Side-chain replacements in a minibinder against a DUF218 protein

The target is a DUF218 domain-containing protein from Corynebacterium: MTPTRNQPDSRPLVILGCKLEENQPGPALERRLKAALPYALDGRPIIVTGQHEAPAMAQWLIRHGVNPEAILEENQATSTNENLENSLRLAAPPWLVVTSDFHAPRVKMWAHHHNLDVDVITAATPKHRIPYLYSREVLAFIHSSARMLWRSYRRVRP

The starting design is a 77-residue minibinder: HRLSPREQLRESYEVILRETPEFAEDLRRELAEATGDPEWARRVARAVLEFMQGVQRPAYDSLMAILDAELAAARRQ

The predicted pose of the binder on its target:
């Protein structure tokens, strides 16, 4: 589903990485890539972001028919904040951002922090995994809040 | 016009204030769908929201107090 119904949509597609298994996308990352695939085939710039994940994501997309020349690998980010900061150096917003449903709130938090115009597309998580993955995200969200406050304080201290 | 140090720190906290209830609502919705128990999901999401806010506010207040002391010291220099 596209965010704008009546205009050509050339927004860069930013796909956030997560766990690999044996150097291949694990189940959650594969669900993200599948959710991204219709948009990735649409002739837009594509950023795959994650220090260890980006090459595997790119290869998965290429195997599924995505033009290699459309793919930009961002392979230095180690956090959600860095995923967005580093991707901003590669393409200007507005973006379509693909991530897992449990992770989307943290992506939106950091996007708002950076004043980034993003539309988040989520990959659904199997019901039996929701309590575990969301409980992890509570802790991660608290950590991100503290980190965001600390970064802001450090930037403005005398 | 550039934001003051206090305004910049407050702006970051305002993002946290906006997004934390949104997260809790997303959690409520997903738990209700996953378990089929909307009352339980509401109670859990409320507890999580209160916990998150309970940590975030004192952290913000502490950093703002430290910033104010540092700014006051800088003006004396």
């Amino acid at each position: 589903m596209t965010p704008t119904r009546n205009q050509p949509d050339s927004r860069p597609l930013v796909i956030l990485g997560c766990k690999l298994e044996e150097n291949q996308p694990g189940p959650a990352l594969e669900r993200r890539l599948k959710a991204a695939l219709p948009y990735a085939l649409d002739g837009r710039p594509i950023i795959v972001t994650g220090q260890h994940e980006a090459p595997a994501m790119a290869q998965w997309l290429i195997r599924h028919g995505v033009n290699p020349e459309a793919i930009l690998e961002e392979n230095q980010a180690t956090s959600t904040n860095e995923n967005l900061e580093n991707s901003l150096r590669l393409a200007a917003p507005p973006w379509l951002v693909v991530t897992s449903d449990f992770h989307a709130p943290r992506v939106k938090m950091w996007a708002h922090h950076h004043n980034l115009d993003v539309d988040v597309i989520t990959a659904a998580t199997p019901k039996h995994r929701i309590p575990y993955l969301y409980s992890r995200e509570v802790l991660a969200f608290i950590h991100s809040s503290a980190r965001m406050l600390w970064r802001s304080y450090r930037r403005v201290r005398p | 016009h550039r934001l003051s140090p206090r305004e910049q720190l407050r702006e970051s906290y305002e993002v946290i204030l906006r997004e934390t209830p949104e997260f809790a609502e997303d959690l409520r919705r997903e738990l209700a769908e996953a378990t089929g128990d909307p009352e339980w999901a509401r109670r859990v999401a409320r507890a999580v929201l209160e916990f998150m806010q309970g940590v975030q506010r004192p952290a913000y207040d502490s950093l703002m107090a430290i910033l104010d002391a540092e700014l006051a010291a800088a003006r004396r220099q």

Two binder helices lie across a mostly helical target site, running from I130 and Y134, past M109, F141 and L149, to Y153 and the loop residues R157 and P158. Nothing is measured in a lab: structures and effects alike are computed predictions. Each candidate is built on and compared with the baseline, the best design so far.

1. S12H/Y60K replaces a serine hydrogen-bonded to target S152 and a tyrosine resting on target L149. The predicted change in binding is a large decrease, so the baseline stays. No reliable pose emerges; histidine may crowd the serine's space, or lysine may suit the nonpolar leucine poorly.

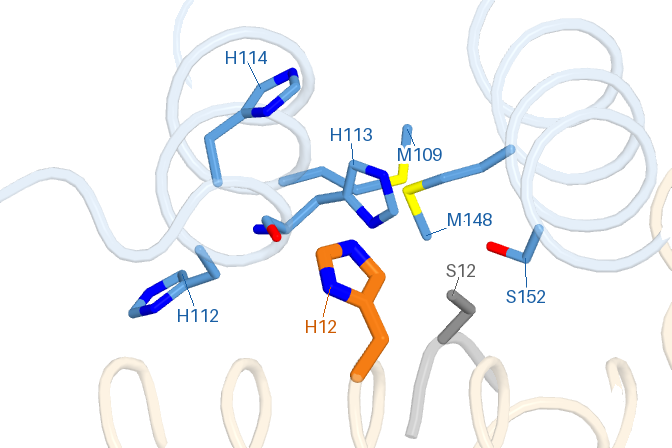
S12H laid onto the baseline pose near target H112, M148 and S152, with the old side chain gray, the new orange and target residues blue. The close-ups each come from a single predicted structure, whose polar contacts are dashed; some don't hold up in repeat predictions, and the text doesn't count them.

2. A34L/F51A alters contacts with target I130 and I142, respectively. With this pair, predicted binding weakens sharply, and it is dropped. The binder's placement becomes uncertain, perhaps because leucine needs more room or alanine leaves a gap where the ring sat.

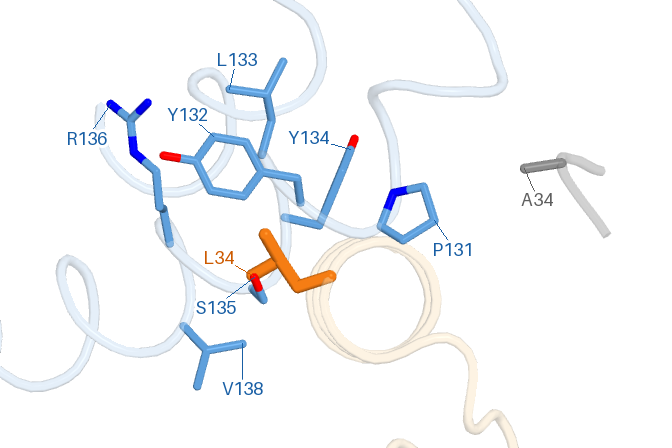
A34L on the baseline pose, near target P131, Y134 and V138.

3. T20W/I66F changes a threonine grazing target F141 and an isoleucine against target Y153. The pair is strongly unfavorable for predicted binding and is set aside. There is no dependable pose to inspect, though either ring could be too bulky.

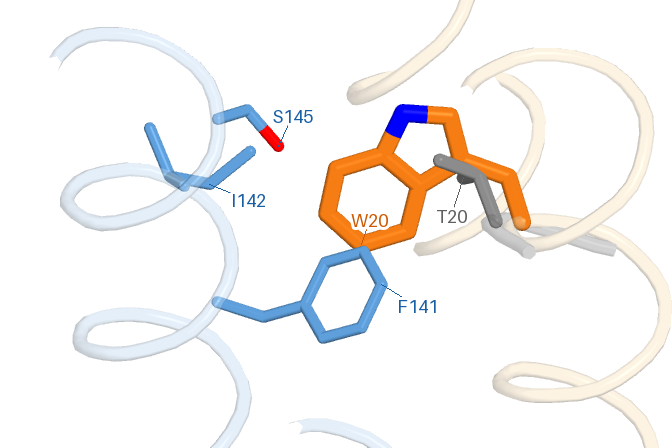
T20W on the baseline pose, near target F141, I142 and S145.

4. M52V/Q56Y replaces a methionine touching target V138, F141 and I142 and a glutamine hydrogen-bonded to target S145. The computed effect on binding is very unfavorable, and the baseline stands. The new contacts are unresolved, but valine has less reach, and tyrosine may not reproduce the hydrogen bond.

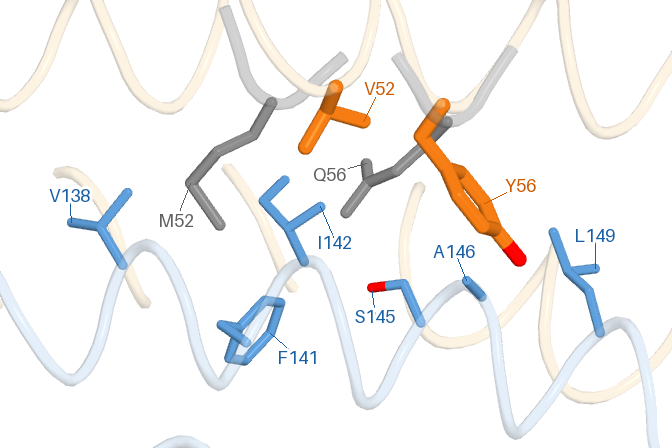
M52V/Q56Y on the baseline pose, near target V138, F141, I142 and S145.

5. I16K/E70Q changes an isoleucine against target S145, M148 and L149, and a glutamate that hydrogen-bonds to target Y153, touches P158 and forms a salt bridge with R157. Predicted binding is far down, so neither is kept. No trustworthy pose results; burying a lysine and neutralizing the glutamate are both plausible costs.

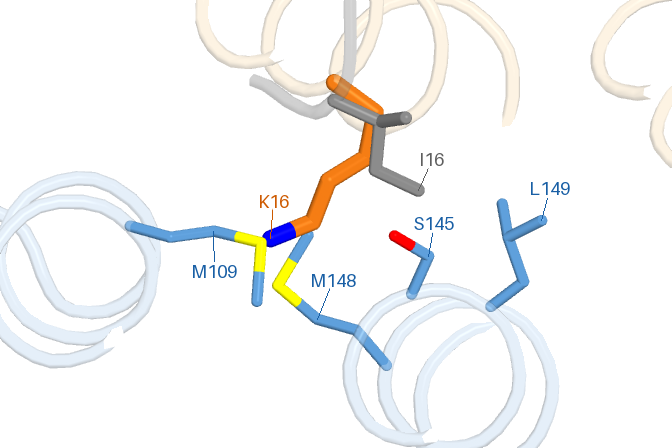
I16K on the baseline pose, near target S145, M148 and L149.

6. A34S/L63E replaces an alanine on target I130 and a leucine among target L149, W150 and Y153. Modelled binding shows a large decrease, leaving the baseline unchanged. The pose is uncertain, but a carboxylate would probably pay heavily to shed water in that hydrophobic patch.

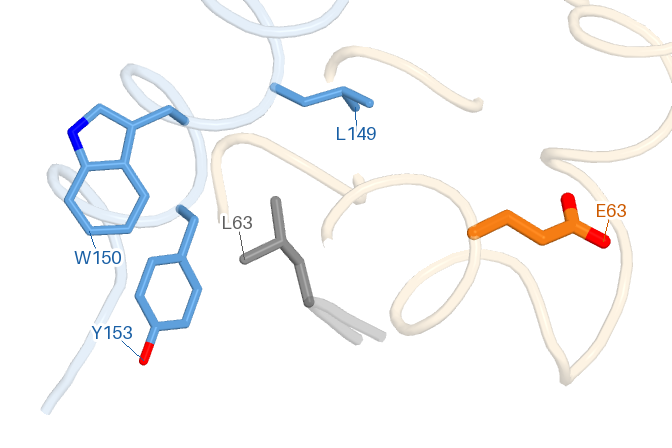
L63E on the baseline pose, near target L149, W150 and Y153.

7. E30L/E70T removes two glutamates, one on target Y134 near the like-charged D101, the other paired with target R157. With both replaced, predicted binding weakens greatly, and the candidate is discarded. It cannot be placed reliably; losing the salt bridge may outweigh any relief of repulsion.

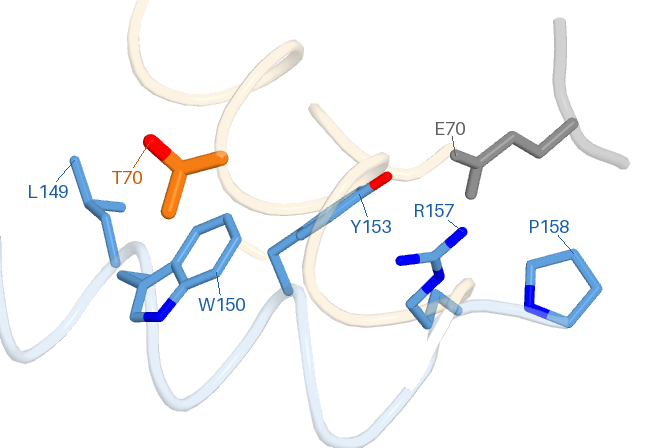
E70T on the baseline pose, near target Y153, R157 and P158.

8. P5F/T20I changes a proline on target V156 and the threonine beside target F141. The combination is highly unfavorable for modelled binding and goes no further. Without a credible pose, contacts do not explain the loss.

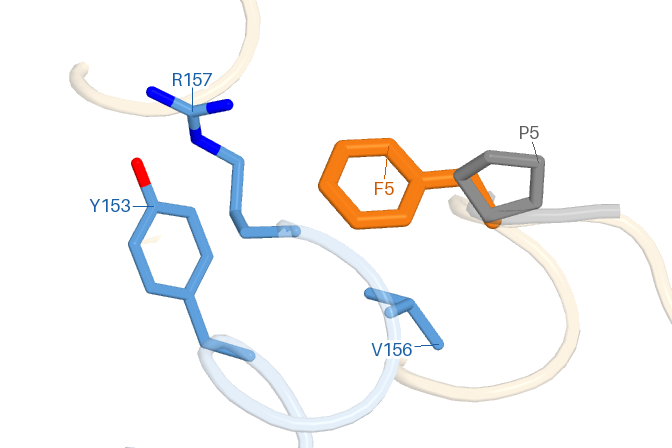
P5F with target Y153, V156 and R157.

9. T20F/L31V enlarges the same threonine and shortens a leucine touching target P131. The predicted effect on binding is strongly unfavorable, so the baseline remains. The arrangement is unresolved; crowding at binder position 20 or lost reach at 31 could be responsible.

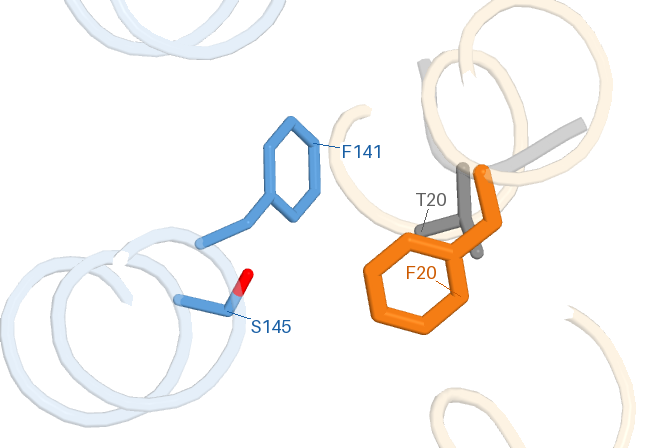
T20F with target F141 and S145.

10. Y13F/T20F removes the hydroxyl from a tyrosine on target L149 and again puts a ring beside target F141. Computed binding is steeply down, and the pair is rejected. Placement is again doubtful. Every candidate enlarging T20 has fared badly, suggesting limited room, although none changes it alone.

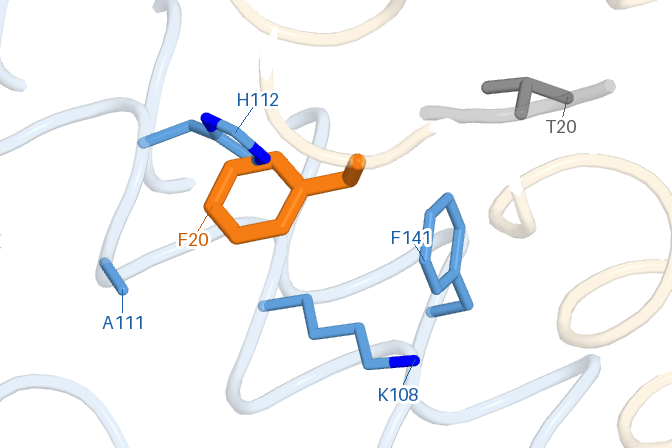
T20F on the baseline pose, near target K108, H112 and F141.

11. Q56R/E70V replaces the hydrogen-bond partner of target S145 and the salt-bridge partner of target R157. The prediction is a large decrease in binding, and neither carries forward. No firm pose emerges. Valine cannot make glutamate's polar contacts, and arginine may fit poorly.

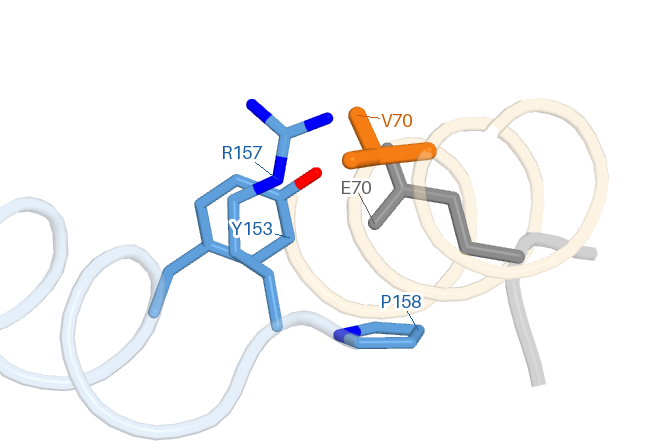
E70V on the baseline pose, near target Y153, R157 and P158.

12. L9R/L63F changes two leucines, one against target S152 and Y153, the other against target L149, W150 and Y153. With these, modelled binding weakens severely, and the baseline holds. The contacts are uncertain, but added charge or bulk may disrupt packing around target Y153.

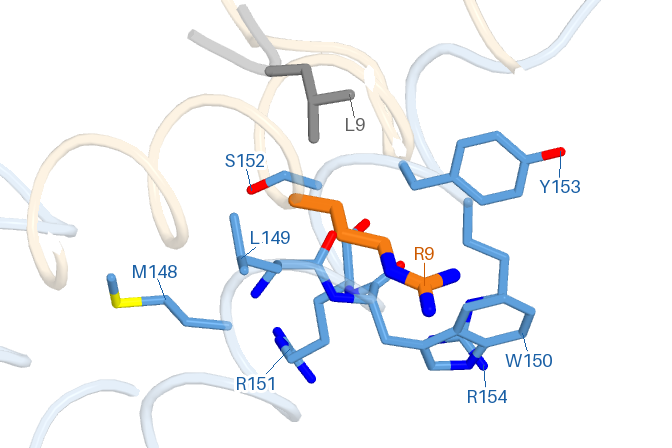
L9R on the baseline pose, near target S152 and Y153.

13. E19V/R42E replaces a glutamate that touches target M109 and hydrogen-bonds to H112, and an arginine with no persistent target contact. The pair is strongly favorable for predicted binding and becomes the baseline. V19 nestles against target P105, M109 and F141. Binder T20, F23 and F51 gain contacts with target F141, Y134 and V138, respectively, while binder Y13 loosens from target L149 and binder M52 from target F141. Valine probably suits this nonpolar patch better than a charge does, though R42E may contribute indirectly.

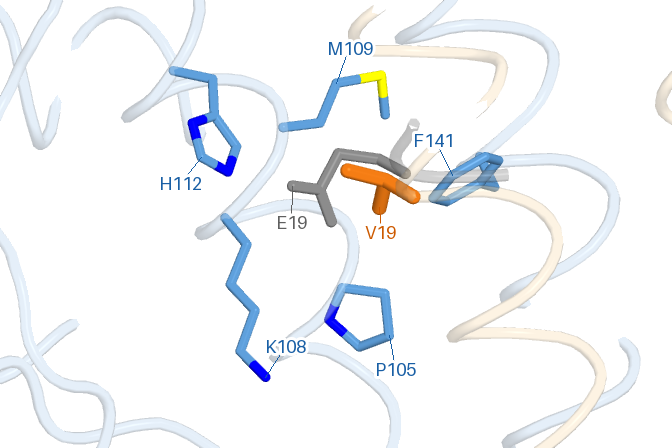
E19V with target P105, M109, H112 and F141.

14. I16M/L67A changes the isoleucine on target S145, M148 and L149 and a leucine on target Y153 and V156. The computed effect on binding is very unfavorable, so both are dropped. M16 keeps the same partners, but A67 only brushes target Y153, and binder E70 and L71 lose their packing against target P158. Loosening this end of the interface is a likely cause.

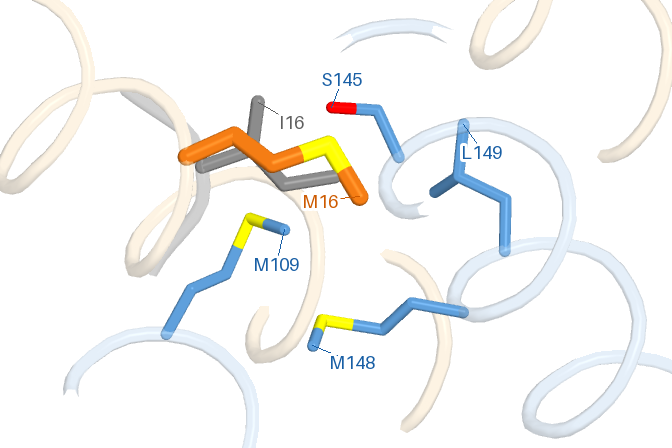
I16M with target M109, S145, M148 and L149.

15. V48Y/E70Y replaces a valine on target V138 and the glutamate engaging target Y153, R157 and P158. Predicted binding is far down, and the baseline is retained. No reliable pose remains; tyrosine may overfill position 48 and cannot supply the salt bridge at 70.

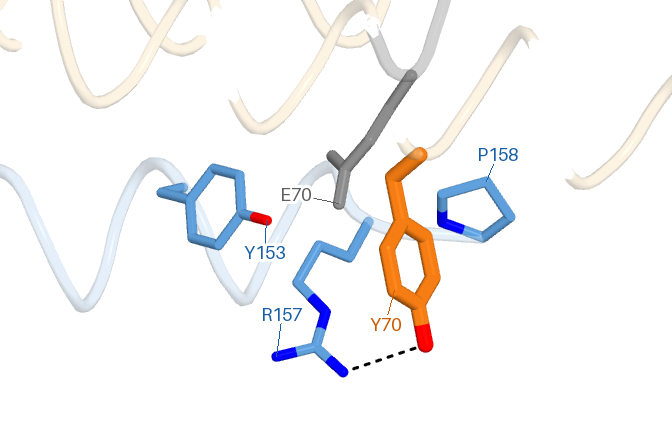
E70Y with target Y153, R157 and P158.

16. R18T/F23N changes an arginine skimming target H112 and a phenylalanine spanning target P105, Y134, E137 and V138. The expected change in binding is a large decrease, and neither is adopted. The pose is unresolved, but exchanging a broad ring for a small amide probably sacrifices packing.

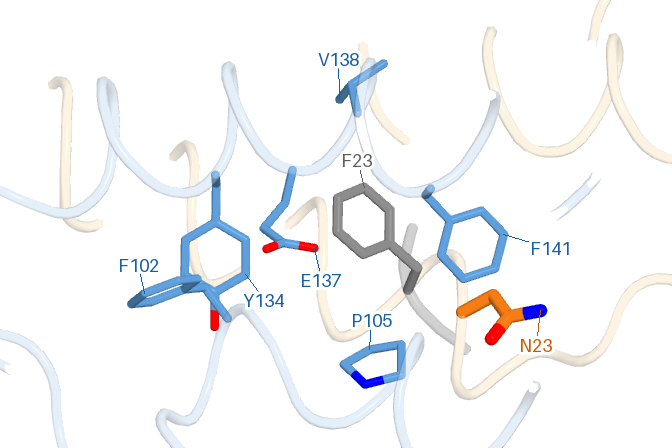
F23N on the baseline pose, near target P105, Y134, E137 and V138.

17. P5M/I66M replaces the proline on target V156 and the isoleucine on target Y153. With two methionines, predicted binding weakens sharply, so the baseline stays. Both contacts survive, and M5 also reaches target P158, so the contacts do not explain this result.

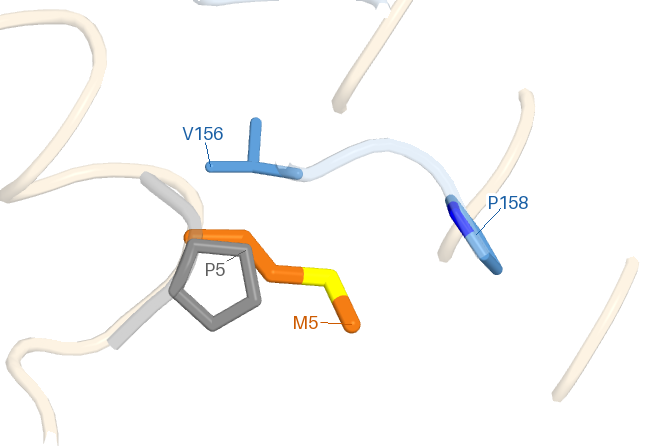
P5M with target V156 and P158.

18. Y13W/E30A changes a tyrosine now grazing target L149 and a glutamate lying on target I130 and Y134, close to D101. The pair is highly favorable for modelled binding and joins the baseline. W13 still only grazes its partner, while A30 keeps the packing without the charge. Binder E33 and A34 gain contacts with target K127 and I130, respectively, and binder F23 loses target Y134. Relief of repulsion from target D101 is the likeliest reason, although neither replacement is tested alone.

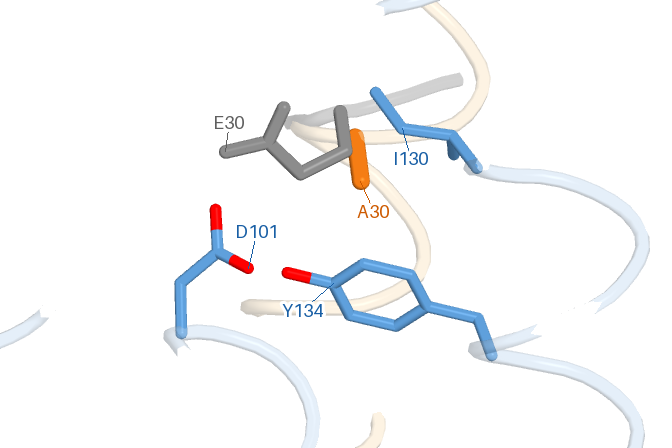
E30A with target D101, I130 and Y134.

The best design carries Y13W/E19V/E30A/R42E, has a confidently modelled interface and is predicted to bind far better than the start: HRLSPREQLRESWEVILRVTPEFAEDLRRALAEATGDPEWAERVARAVLEFMQGVQRPAYDSLMAILDAELAAARRQ

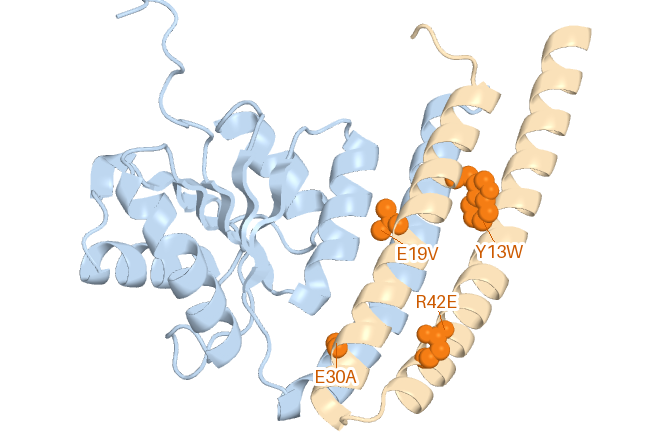
The final complex, with the target pale blue, the binder pale orange and the side chains of Y13W/E19V/E30A/R42E as orange spheres.

Against this target, the predictions favor a closely fitted, mostly nonpolar binder face. On the first helix, that means aliphatic L9 and I16, a compact hydrophobic residue at 19 and aromatic F23 facing target P105 and F141, and a small neutral residue at 30 near target D101. On the second, hydrophobic V48, F51 and M52 cover target V138 and I142, while L63 and L67 flank target Y153. The favored designs also keep hydrogen bonds from binder S12 and Q56 to target S152 and S145, and the salt bridge from binder E70 to target R157.

Because replacements come in pairs, advice on any single position is an inference. With that caution, the predictions argue against acidic side chains at 19 and 30, charges at 9, 16 and 63, added bulk at 20, smaller side chains at 23, 51 and 67, and giving up the glutamate at 70.